Side-chain swaps in a minibinder against a DUF6894 protein

The target was a DUF6894 domain-containing protein from Methylobacterium.

Target sequence: MPRYYFDIDRGYSLIDNSGMVLHDGKHAHHEALQRAAEFACDANNLRSPGAIVVTVRDGPQSILLTVRLVCVVEGQDLPLGASAP

Starting binder sequence: SSIRTYRLFLDIDGKKASFRLKAKSDKELAEMVSVILRAIQKKSGNLSFIFEAEANSVEELAKAVSELLNQ

In silico complex, binder last:
Amino acid sequence: MPRYYFDIDRGYSLIDNSGMVLHDGKHAHHEALQRAAEFACDANNLRSPGAIVVTVRDGPQSILLTVRLVCVVEGQDLPLGASAP
Amino acid sequence: SSIRTYRLFLDIDGKKASFRLKAKSDKELAEMVSVILRAIQKKSGNLSFIFEAEANSVEELAKAVSELLNQ
């Protein structure tokens, strides 16, 4: 069974050096979604500007797939007192 | 605080979706995003369309997403 690596990028990269042994790329796809969901459960990760990107590697230079998540405010509702000084 | 509208964009192995989420807090937003990703995971991550769902609660979102993905 191949070993897959799950790097996370949220303005800076968190490289996975341990990896996880999985049956195939479909299982790696599911794991990438699980990792993205777990990261999104922490609201601090969603408050950061930019994207959350999970990159699945099946070798040191081999990218199998990516999961990209971008969450932005649409139609501004400014809180009272949020104006700049 | 106030309800904010967020746009969530997903690109999963080149398959794209977008969602419009109304959340009362950062915690509620995080729960909504988690629900969406887990629902997609359950469908083997296969997205072939872009759709919008508006929800004022995690429960409302979960129901809406489940119905859409089961079509």
């Amino acid at each position: 069974m191949p070993r897959y690596y799950f790097d996370i990028d949220r303005g800076y990269s968190l490289i996975d050096n341990s990896g996880m042994v999985l049956h195939d790329g479909k299982h790696a796809h599911h794991e990438a979604l699980q990792r993205a969901a777990e990261f999104a459960c922490d609201a601090n990760n969603l408050r950061s500007p930019g994207a959350i990107v999970v990159t699945v590697r099946d070798g040191p230079q081999s990218i199998l797939l990516t999961v990209r998540l971008v969450c932005v405010v649409e139609g501004q509702d400014l809180p009272l007192g949020a104006s700049a000084p | 605080s106030s309800i904010r509208t967020y746009r969530l964009f997903l690109d999963i192995d080149g398959k794209k979706a977008s969602f419009r989420l109304k959340a009362k807090s950062d915690k509620e937003l995080a729960e909504m995003v988690s629900v969406i990703l887990r629902a997609i995971q359950k469908k083997s991550g296969n997205l072939s369309f872009i759709f919008e769902a508006e929800a004022n609660s995690v429960e409302e979102l979960a129901k809406a997403v489940s119905e859409l993905l089961n079509q």

All structures and effects described here came from computation, and none was measured experimentally.

The first candidate carried Arg7Asn, Leu8Tyr, Asp26Ala and Ala30Ser. In that order, the old side chains had touched the target's Glu74, Leu69 and Cys71, Arg47 (by a salt bridge), and Cys41 and Ala43. Computed against the starting design, the outcome was strongly negative for binding. Ser30 gained hydrogen bonds to the target backbone, but the Arg47 bridge went, Asn7 left Glu74, and binder positions 8 and 29 left Cys71. Those losses probably outweighed the gain, and the start remained the working design.

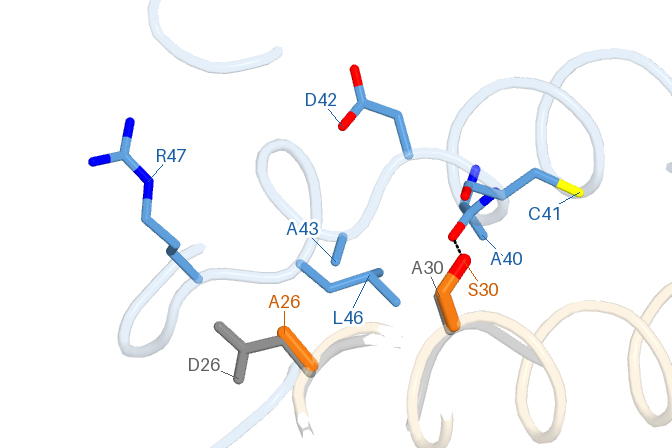
Ala30Ser and Asp26Ala near target Cys41, Ala43 and Arg47, with old side chains gray, new ones orange and target residues blue. Only one of the repeated predictions is pictured each time, with dashes for its possible hydrogen bonds; only those that persist from model to model count as bonds in the text.

Next came Tyr6Ala, Arg7Lys, Leu8Val and Asp11Leu, all on the binder's first strand, which paired with target residues Arg68 through Glu74. The predicted interaction suffered. Backbone pairing survived, but Ala6 no longer reached target Cys71, nor Lys7 Glu74, nor Val8 Leu69. Thinning several neighbouring contacts at once may have cost more than Leu11 recovered against target Arg68.

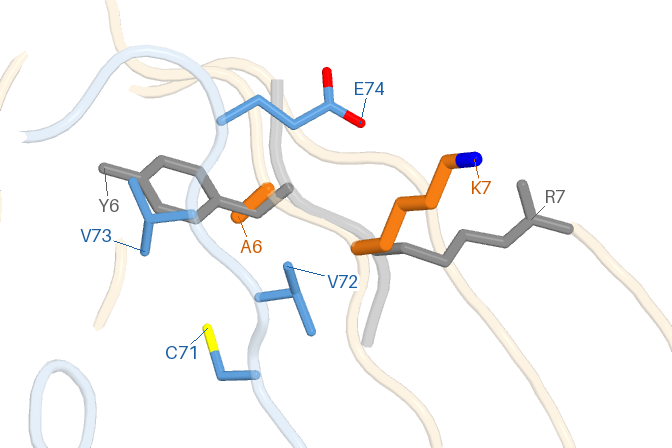
Arg7Lys and Tyr6Ala beside target Cys71 through Glu74.

The third candidate combined Ile3Tyr, Phe9Met, Asp11Ser and Gln41Val. Ile3 had no lasting contact, Phe9 and Asp11 paired with the target backbone, and Gln41 lay against target His30, Leu33 and Gln34. Its modelled binding was weaker than the working design's. Met9 met target Val70, while Val41 kept only Leu33. The strands stayed paired, and the contacts did not single out a cause.

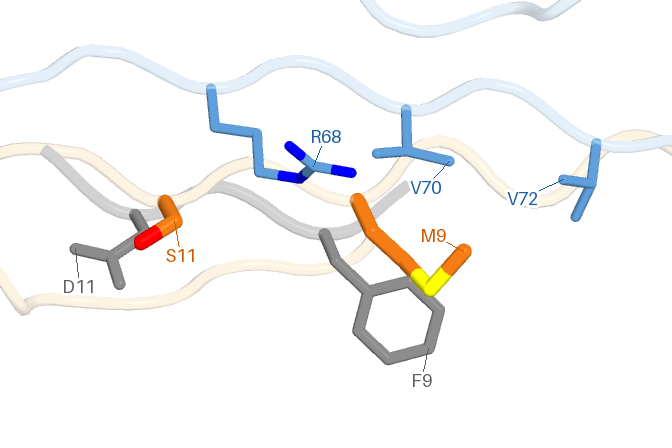
Phe9Met and Asp11Ser opposite target Arg68, Val70 and Val72.

Leu29Phe, Ala30Gly, Ser34Thr and Ser44Asp followed. Leu29 had rested on target Leu46 and Cys71, and Ala30 on Cys41 and Ala43, while the serines only grazed the target. With these swaps, the binder was predicted to hold about as firmly, and they were not kept. Phe29 retained leucine's partners and Gly30 made little contact, suggesting some tolerance at both sites.

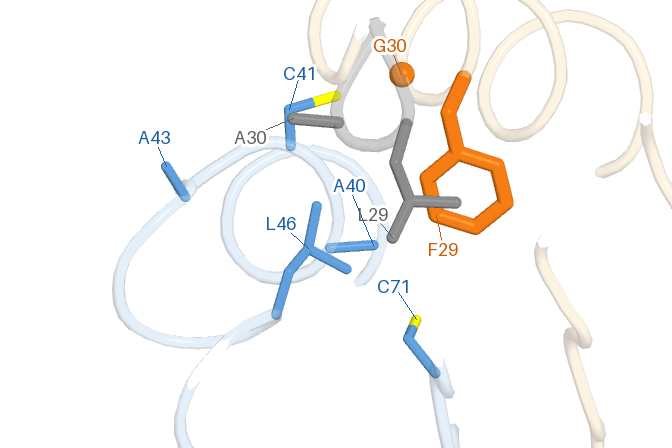
Leu29Phe and Ala30Gly near target Cys41, Ala43, Leu46 and Cys71.

The fifth candidate brought Ser2Asn, Leu8Val, Lys27Glu and Val33Ala. Ser2 had no steady partner, Leu8 touched target Leu69 and Cys71, Lys27 brushed Ala43, and Val33 sat on Ala40. The computed outcome was positive for binding, and this became the working design. Val8 kept target Cys71, Glu27 settled against Ala43, and Ala33 lightly touched Ala40, Leu46 and Leu69. Binder Gln41 also gained a hydrogen bond to target His30. Smaller side chains at 8 and 33 perhaps let the binder's helix seat better, though no swap was tested alone.

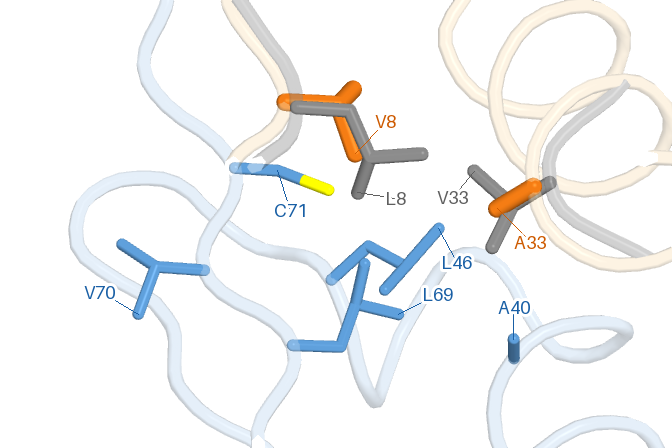
Leu8Val and Val33Ala facing target Ala40, Leu46, Leu69 and Cys71.

On that background came Arg7Val, Phe9Trp, Leu10Tyr and Leu37Phe. The old strand residues had touched target Glu74, Val70 and Leu69, and Leu37 lay on target Ala36 and Ala37. The modelled interaction suffered badly. No reliable bound arrangement emerged, so crowding by the larger aromatics was only a guess.

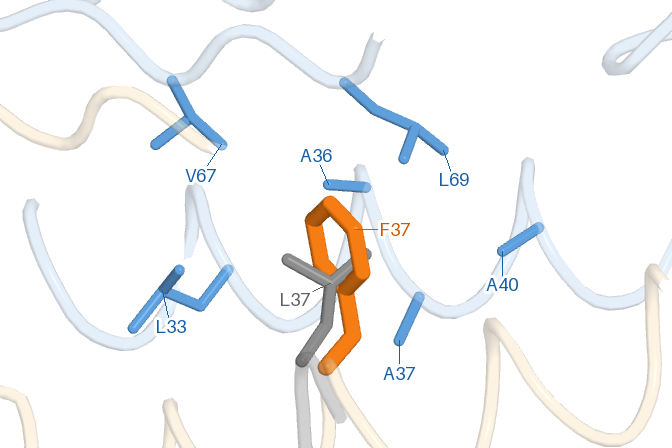
Leu37Phe near target Ala36, Ala37 and Leu69.

Arg7Trp, Val8Phe, Ala33Leu and Arg38Leu replaced residues lying by target Glu74, Cys71, Ala40 and Ala37, respectively. This candidate's predicted binding was far weaker than the working design's. Phe8 traded target Cys71 for Leu69, the binder's Leu33 met target Ala37, and Leu38 lost contact. Binder residues 27, 29 and 30 also shed contacts, as though bulk at 8 and 33 had levered that end of the helix away.

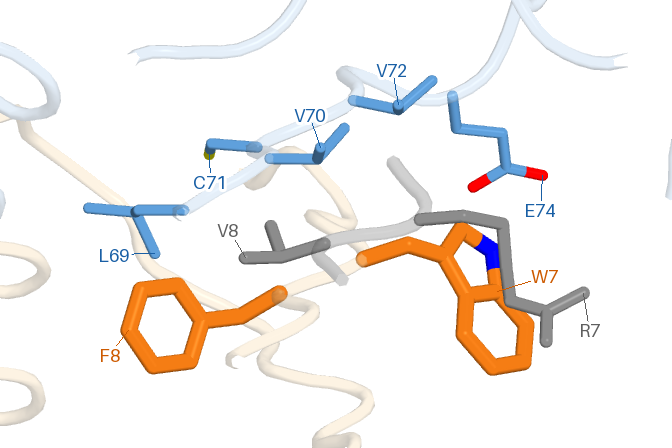
Arg7Trp and Val8Phe beside target Leu69, Cys71 and Glu74.

The eighth candidate carried Thr5Phe, Arg7Thr, Leu29Ala and Leu37Val. Thr5 and Arg7 had both touched target Glu74, Leu29 had met Leu46 and Cys71, and Leu37 had covered Ala36 and Ala37. So changed, the binder was expected to hold less firmly. Phe5 retained Glu74 but Thr7 did not, Ala29 scarcely reached Leu46, and Val37 exchanged Ala36 for target Leu33. Reduced hydrophobic packing from the shortened leucines was a plausible contributor.

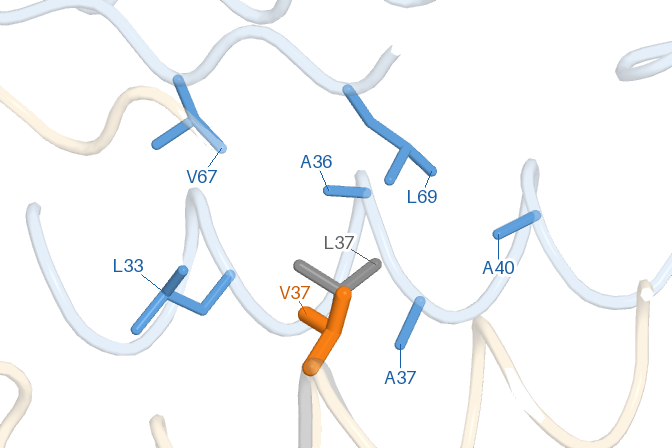
Leu37Val near target Leu33, Ala36 and Ala37.

Tyr6Lys, Val8Ile, Asp11Phe and Glu27Thr altered residues that had contacted target Val73, Cys71, the Arg68 backbone and Ala43. Computed against the working design, the outcome was strongly negative for binding. The binder could not be placed with confidence, leaving no contacts to explain why.

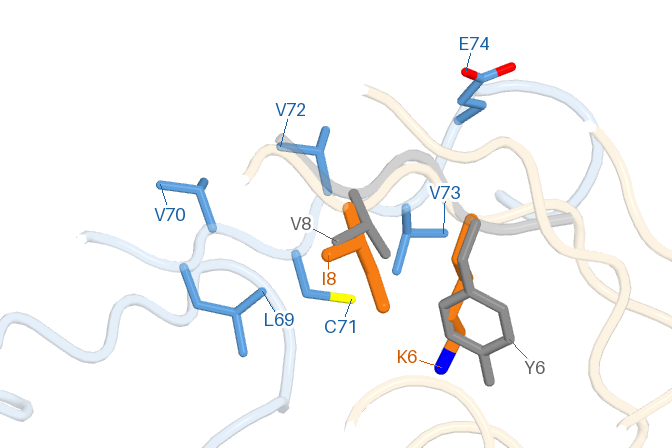
Tyr6Lys and Val8Ile along target Leu69 through Glu74.

The tenth candidate introduced Tyr6Arg, Arg7Trp, Val8Arg and Leu29Tyr, where the old side chains had met target Val73, Glu74, Cys71 and Leu46. The predicted interaction suffered severely, and no dependable complex formed. Burying arginine's charge at position 8, among largely nonpolar neighbours, was a likely liability, though the other swaps could have shared the blame.

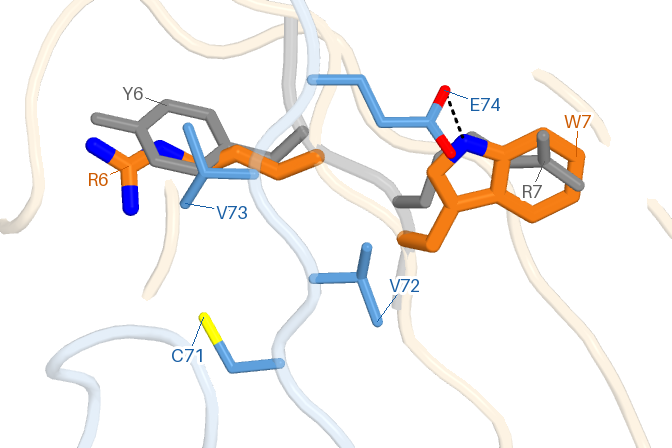
Arg7Trp and Tyr6Arg beside target Cys71 through Glu74.

Then came Thr5Tyr, Phe9Tyr, Ala30Trp and Ser34Ile. Thr5 and Phe9 had paired with target Glu74 and Val70, Ala30 had touched Cys41 and Ala43, and Ser34 had touched Cys41. Modelled binding was far weaker than the working design's. Yet Trp30 reached target Ala40, Ile52, Leu69 and Cys71, and Ile34 spread along the target helix. Binder positions 27 and 30 both left target Ala43, so the indole may have acted as a wedge despite its added contacts.

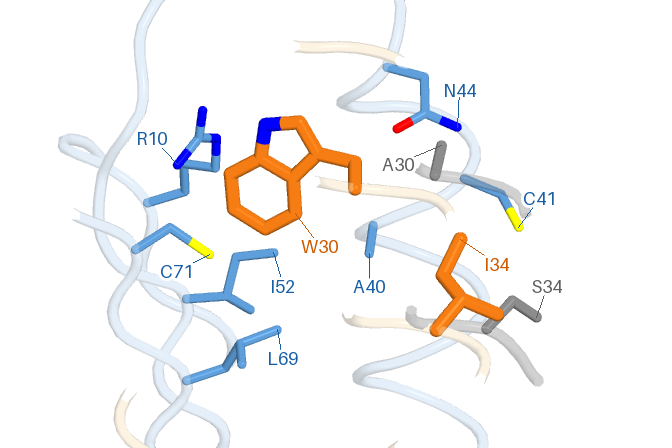
Ala30Trp and Ser34Ile among target Ala40, Cys41, Ile52 and Leu69.

The twelfth candidate combined Tyr6Phe, Arg20Lys, Ala33His and Arg38Tyr. Tyr6 had touched target Val73, Arg20 had formed a salt bridge with Glu74, Ala33 had made only glancing contacts, and Arg38 had leaned on Ala37. With these swaps, the binder was predicted to hold far less firmly. His33 pressed against target Ala40, Leu46, Leu69 and Cys71, Tyr38 lost contact, and binder Arg7 took over the Glu74 bridge from position 20. A bulky polar ring probably suited the greasy space around position 33 poorly.

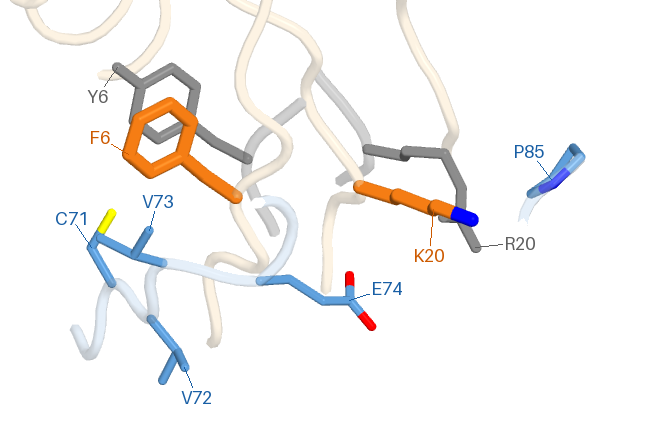
Tyr6Phe and Arg20Lys near target Cys71, Val73 and Glu74.

Arg4Gly, Val8Ile, Gln41Leu and Gly45Ser came next. Arg4 had touched target Val73, Val8 had met Cys71, Gln41 had hydrogen-bonded to His30, and Gly45 had skimmed His29. The computed outcome was negative for binding. Gly4 gave up Val73, Ile8 added target Leu69, and Leu41 kept glutamine's packing without its hydrogen bonds. Binder Glu27 and Arg38 lost their packing while the first strand gained contacts, a mixture that offered no clear explanation.

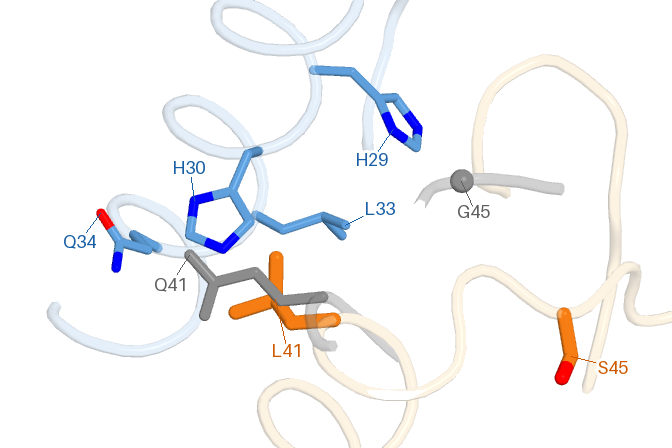
Gln41Leu and Gly45Ser near target His29, His30, Leu33 and Gln34.

The fourteenth candidate brought Phe9Trp, Leu10Val, Leu29Phe and Leu37Phe. Phe9 had rested on target Val70, Leu10 on Leu69, Leu29 on Leu46 and Cys71, and Leu37 on Ala36 and Ala37. The predicted interaction suffered heavily. Trp9 added target Val72, Phe29 kept the same partners, and Phe37 extended to target Ala40 and Leu69, but Val10 hardly reached Leu69. Binder Arg38 also left target Ala37, and Gln41 lost a hydrogen bond to target His30. The ring at 37 may have disturbed the packing between the helices without making up for the shorter side chain at 10.

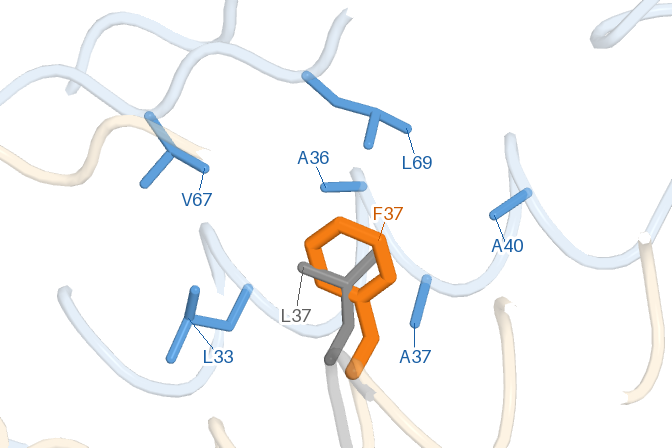
Leu37Phe among target Ala36, Ala37, Ala40 and Leu69.

The fifteenth candidate carried Phe9Thr, Ser34Val, Ile40Val and Gln41Ala. Phe9 had lain on target Val70 and Ser34 on Cys41, Ile40 had grazed target Leu33, and Gln41 had engaged target His30, Leu33 and Gln34. Its modelled binding was stronger than that of the working design, which it replaced. Thr9 preserved backbone pairing, Val34 covered target Ala40 and Cys41, and Val40 and Ala41 both met target Leu33. Binder Arg7 gained a salt bridge to target Glu74, Val8 reached Leu69, and Asp13 added a hydrogen bond to the Thr66 backbone. Compact nonpolar side chains probably fitted the target helix well, and threonine generally favors strands, but the credit belonged to the set. Glutamine's hydrogen bonds appeared dispensable here.

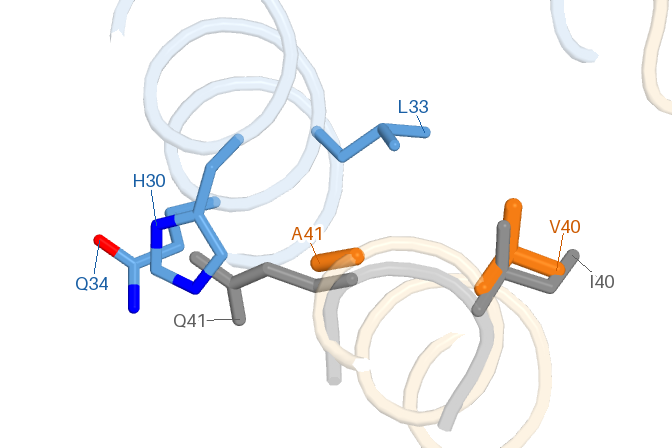
Gln41Ala and Ile40Val beside target His30, Leu33 and Gln34.

On that background came Asp13Pro, Arg20Met, Leu29Ile and Ala33Pro. Asp13 had touched target Leu65 and hydrogen-bonded to Thr66, Arg20 had bridged to Glu74, Leu29 had met Cys71, and Ala33 had brushed Ala40, Leu46 and Leu69. With these swaps, the binder was expected to hold far less firmly. No trustworthy arrangement was available to inspect. Proline has no backbone amide hydrogen, so it could have broken the pairing at 13 and kinked the helix at 33, while methionine could not form a salt bridge.

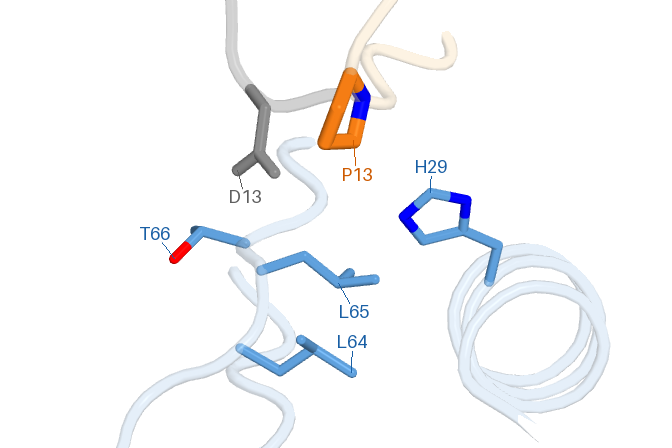
Asp13Pro near target His29, Leu65 and Thr66.

Arg7Leu, Arg20Ile, Asp26Ala and Leu29Phe followed. Both arginines had formed salt bridges with target Glu74, Asp26 had formed one with Arg47, and Leu29 had touched Cys71. Computed against the working design, the outcome was strongly negative for binding. The binder's position on the target was left uncertain. Removing all three charge pairs was the likeliest cause, since Phe29 had been tolerated in the fourth candidate.

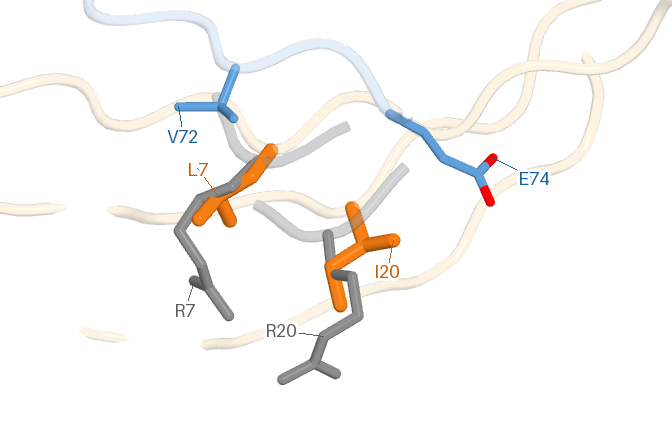
Arg7Leu and Arg20Ile beside target Val72 and Glu74.

The eighteenth candidate combined Leu10Pro, Ile12Val, Ala30Gly and Leu37Met. Leu10 had sat on target Leu69, Ile12 among His29, Leu33 and Val67, Ala30 on Ala43, and Leu37 on Ala36 and Ala37. The predicted interaction suffered greatly. The binder shifted on the target, leaving Pro10, Val12 and Gly30 with only glancing contacts. Met37 reached target Leu69, but binder Val34 came off Ala40 and Cys41. A proline within the paired strand, together with smaller side chains at 12 and 30, probably loosened the fit.

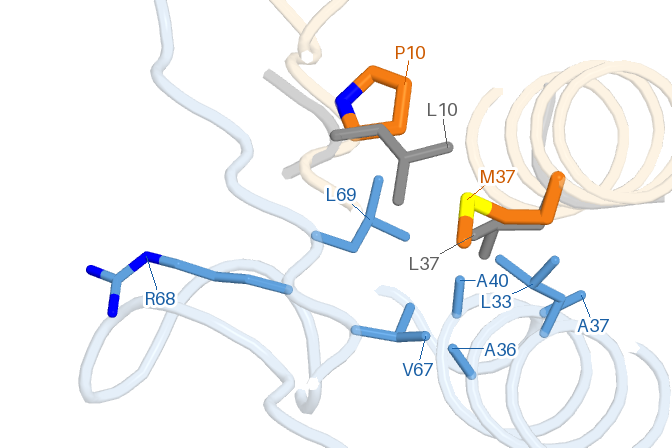
Leu37Met and Leu10Pro near target Ala36, Ala37, Arg68 and Leu69.

The best design overall was the fifteenth candidate, which was predicted to bind far better than the start and had a confidently modelled interface. It carried Ser2Asn, Leu8Val, Lys27Glu and Val33Ala from the fifth candidate, along with its own Phe9Thr, Ser34Val, Ile40Val and Gln41Ala.

Final binder sequence: SNIRTYRVTLDIDGKKASFRLKAKSDEELAEMAVVILRAVAKKSGNLSFIFEAEANSVEELAKAVSELLNQ

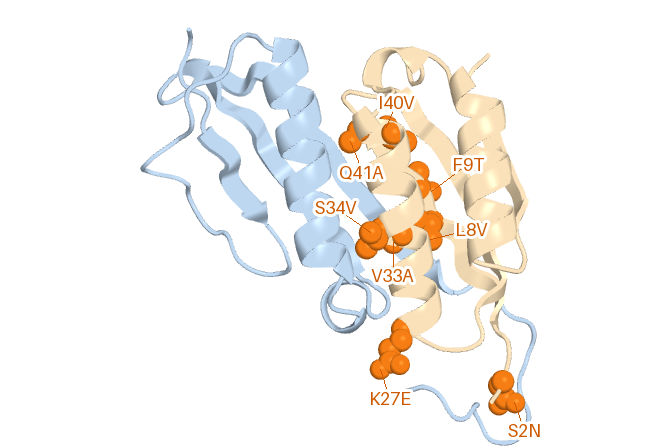
The whole final complex, with the target pale blue, the binder pale orange and the side chains that differ from the start as orange spheres.

Taken together, the predictions favored a binder that paired one strand with the target's strand and laid a helix against the target's helix. Binder positions 5, 7, 9, 11 and 13 supplied backbone hydrogen bonds to target Glu74, Val72, Val70, Arg68 and Thr66. The side chains between them did the packing: an aromatic at 6 against target Val73, and aliphatics at 8, 10 and 12 against target Cys71, Leu69, Val67 and Leu33. Complementary charges flanked this core, with arginines at binder 7 and 20 for target Glu74 and an aspartate at 26 for target Arg47.

On the binder's helix, the predictions favored leucines at 29 and 37, alanines at 30, 33 and 41, and valines at 34 and 40, a compact nonpolar face for the target's alanine-rich helix. They went against candidates with aromatic rings at 8, 10, 30, 33 or 37, positive charges at 6 or 8, prolines in the interface, or salt-bridging residues removed. Extra contacts from a large side chain did not reliably improve computed binding. Because the swaps always came in groups, each of these preferences remained an inference about its position.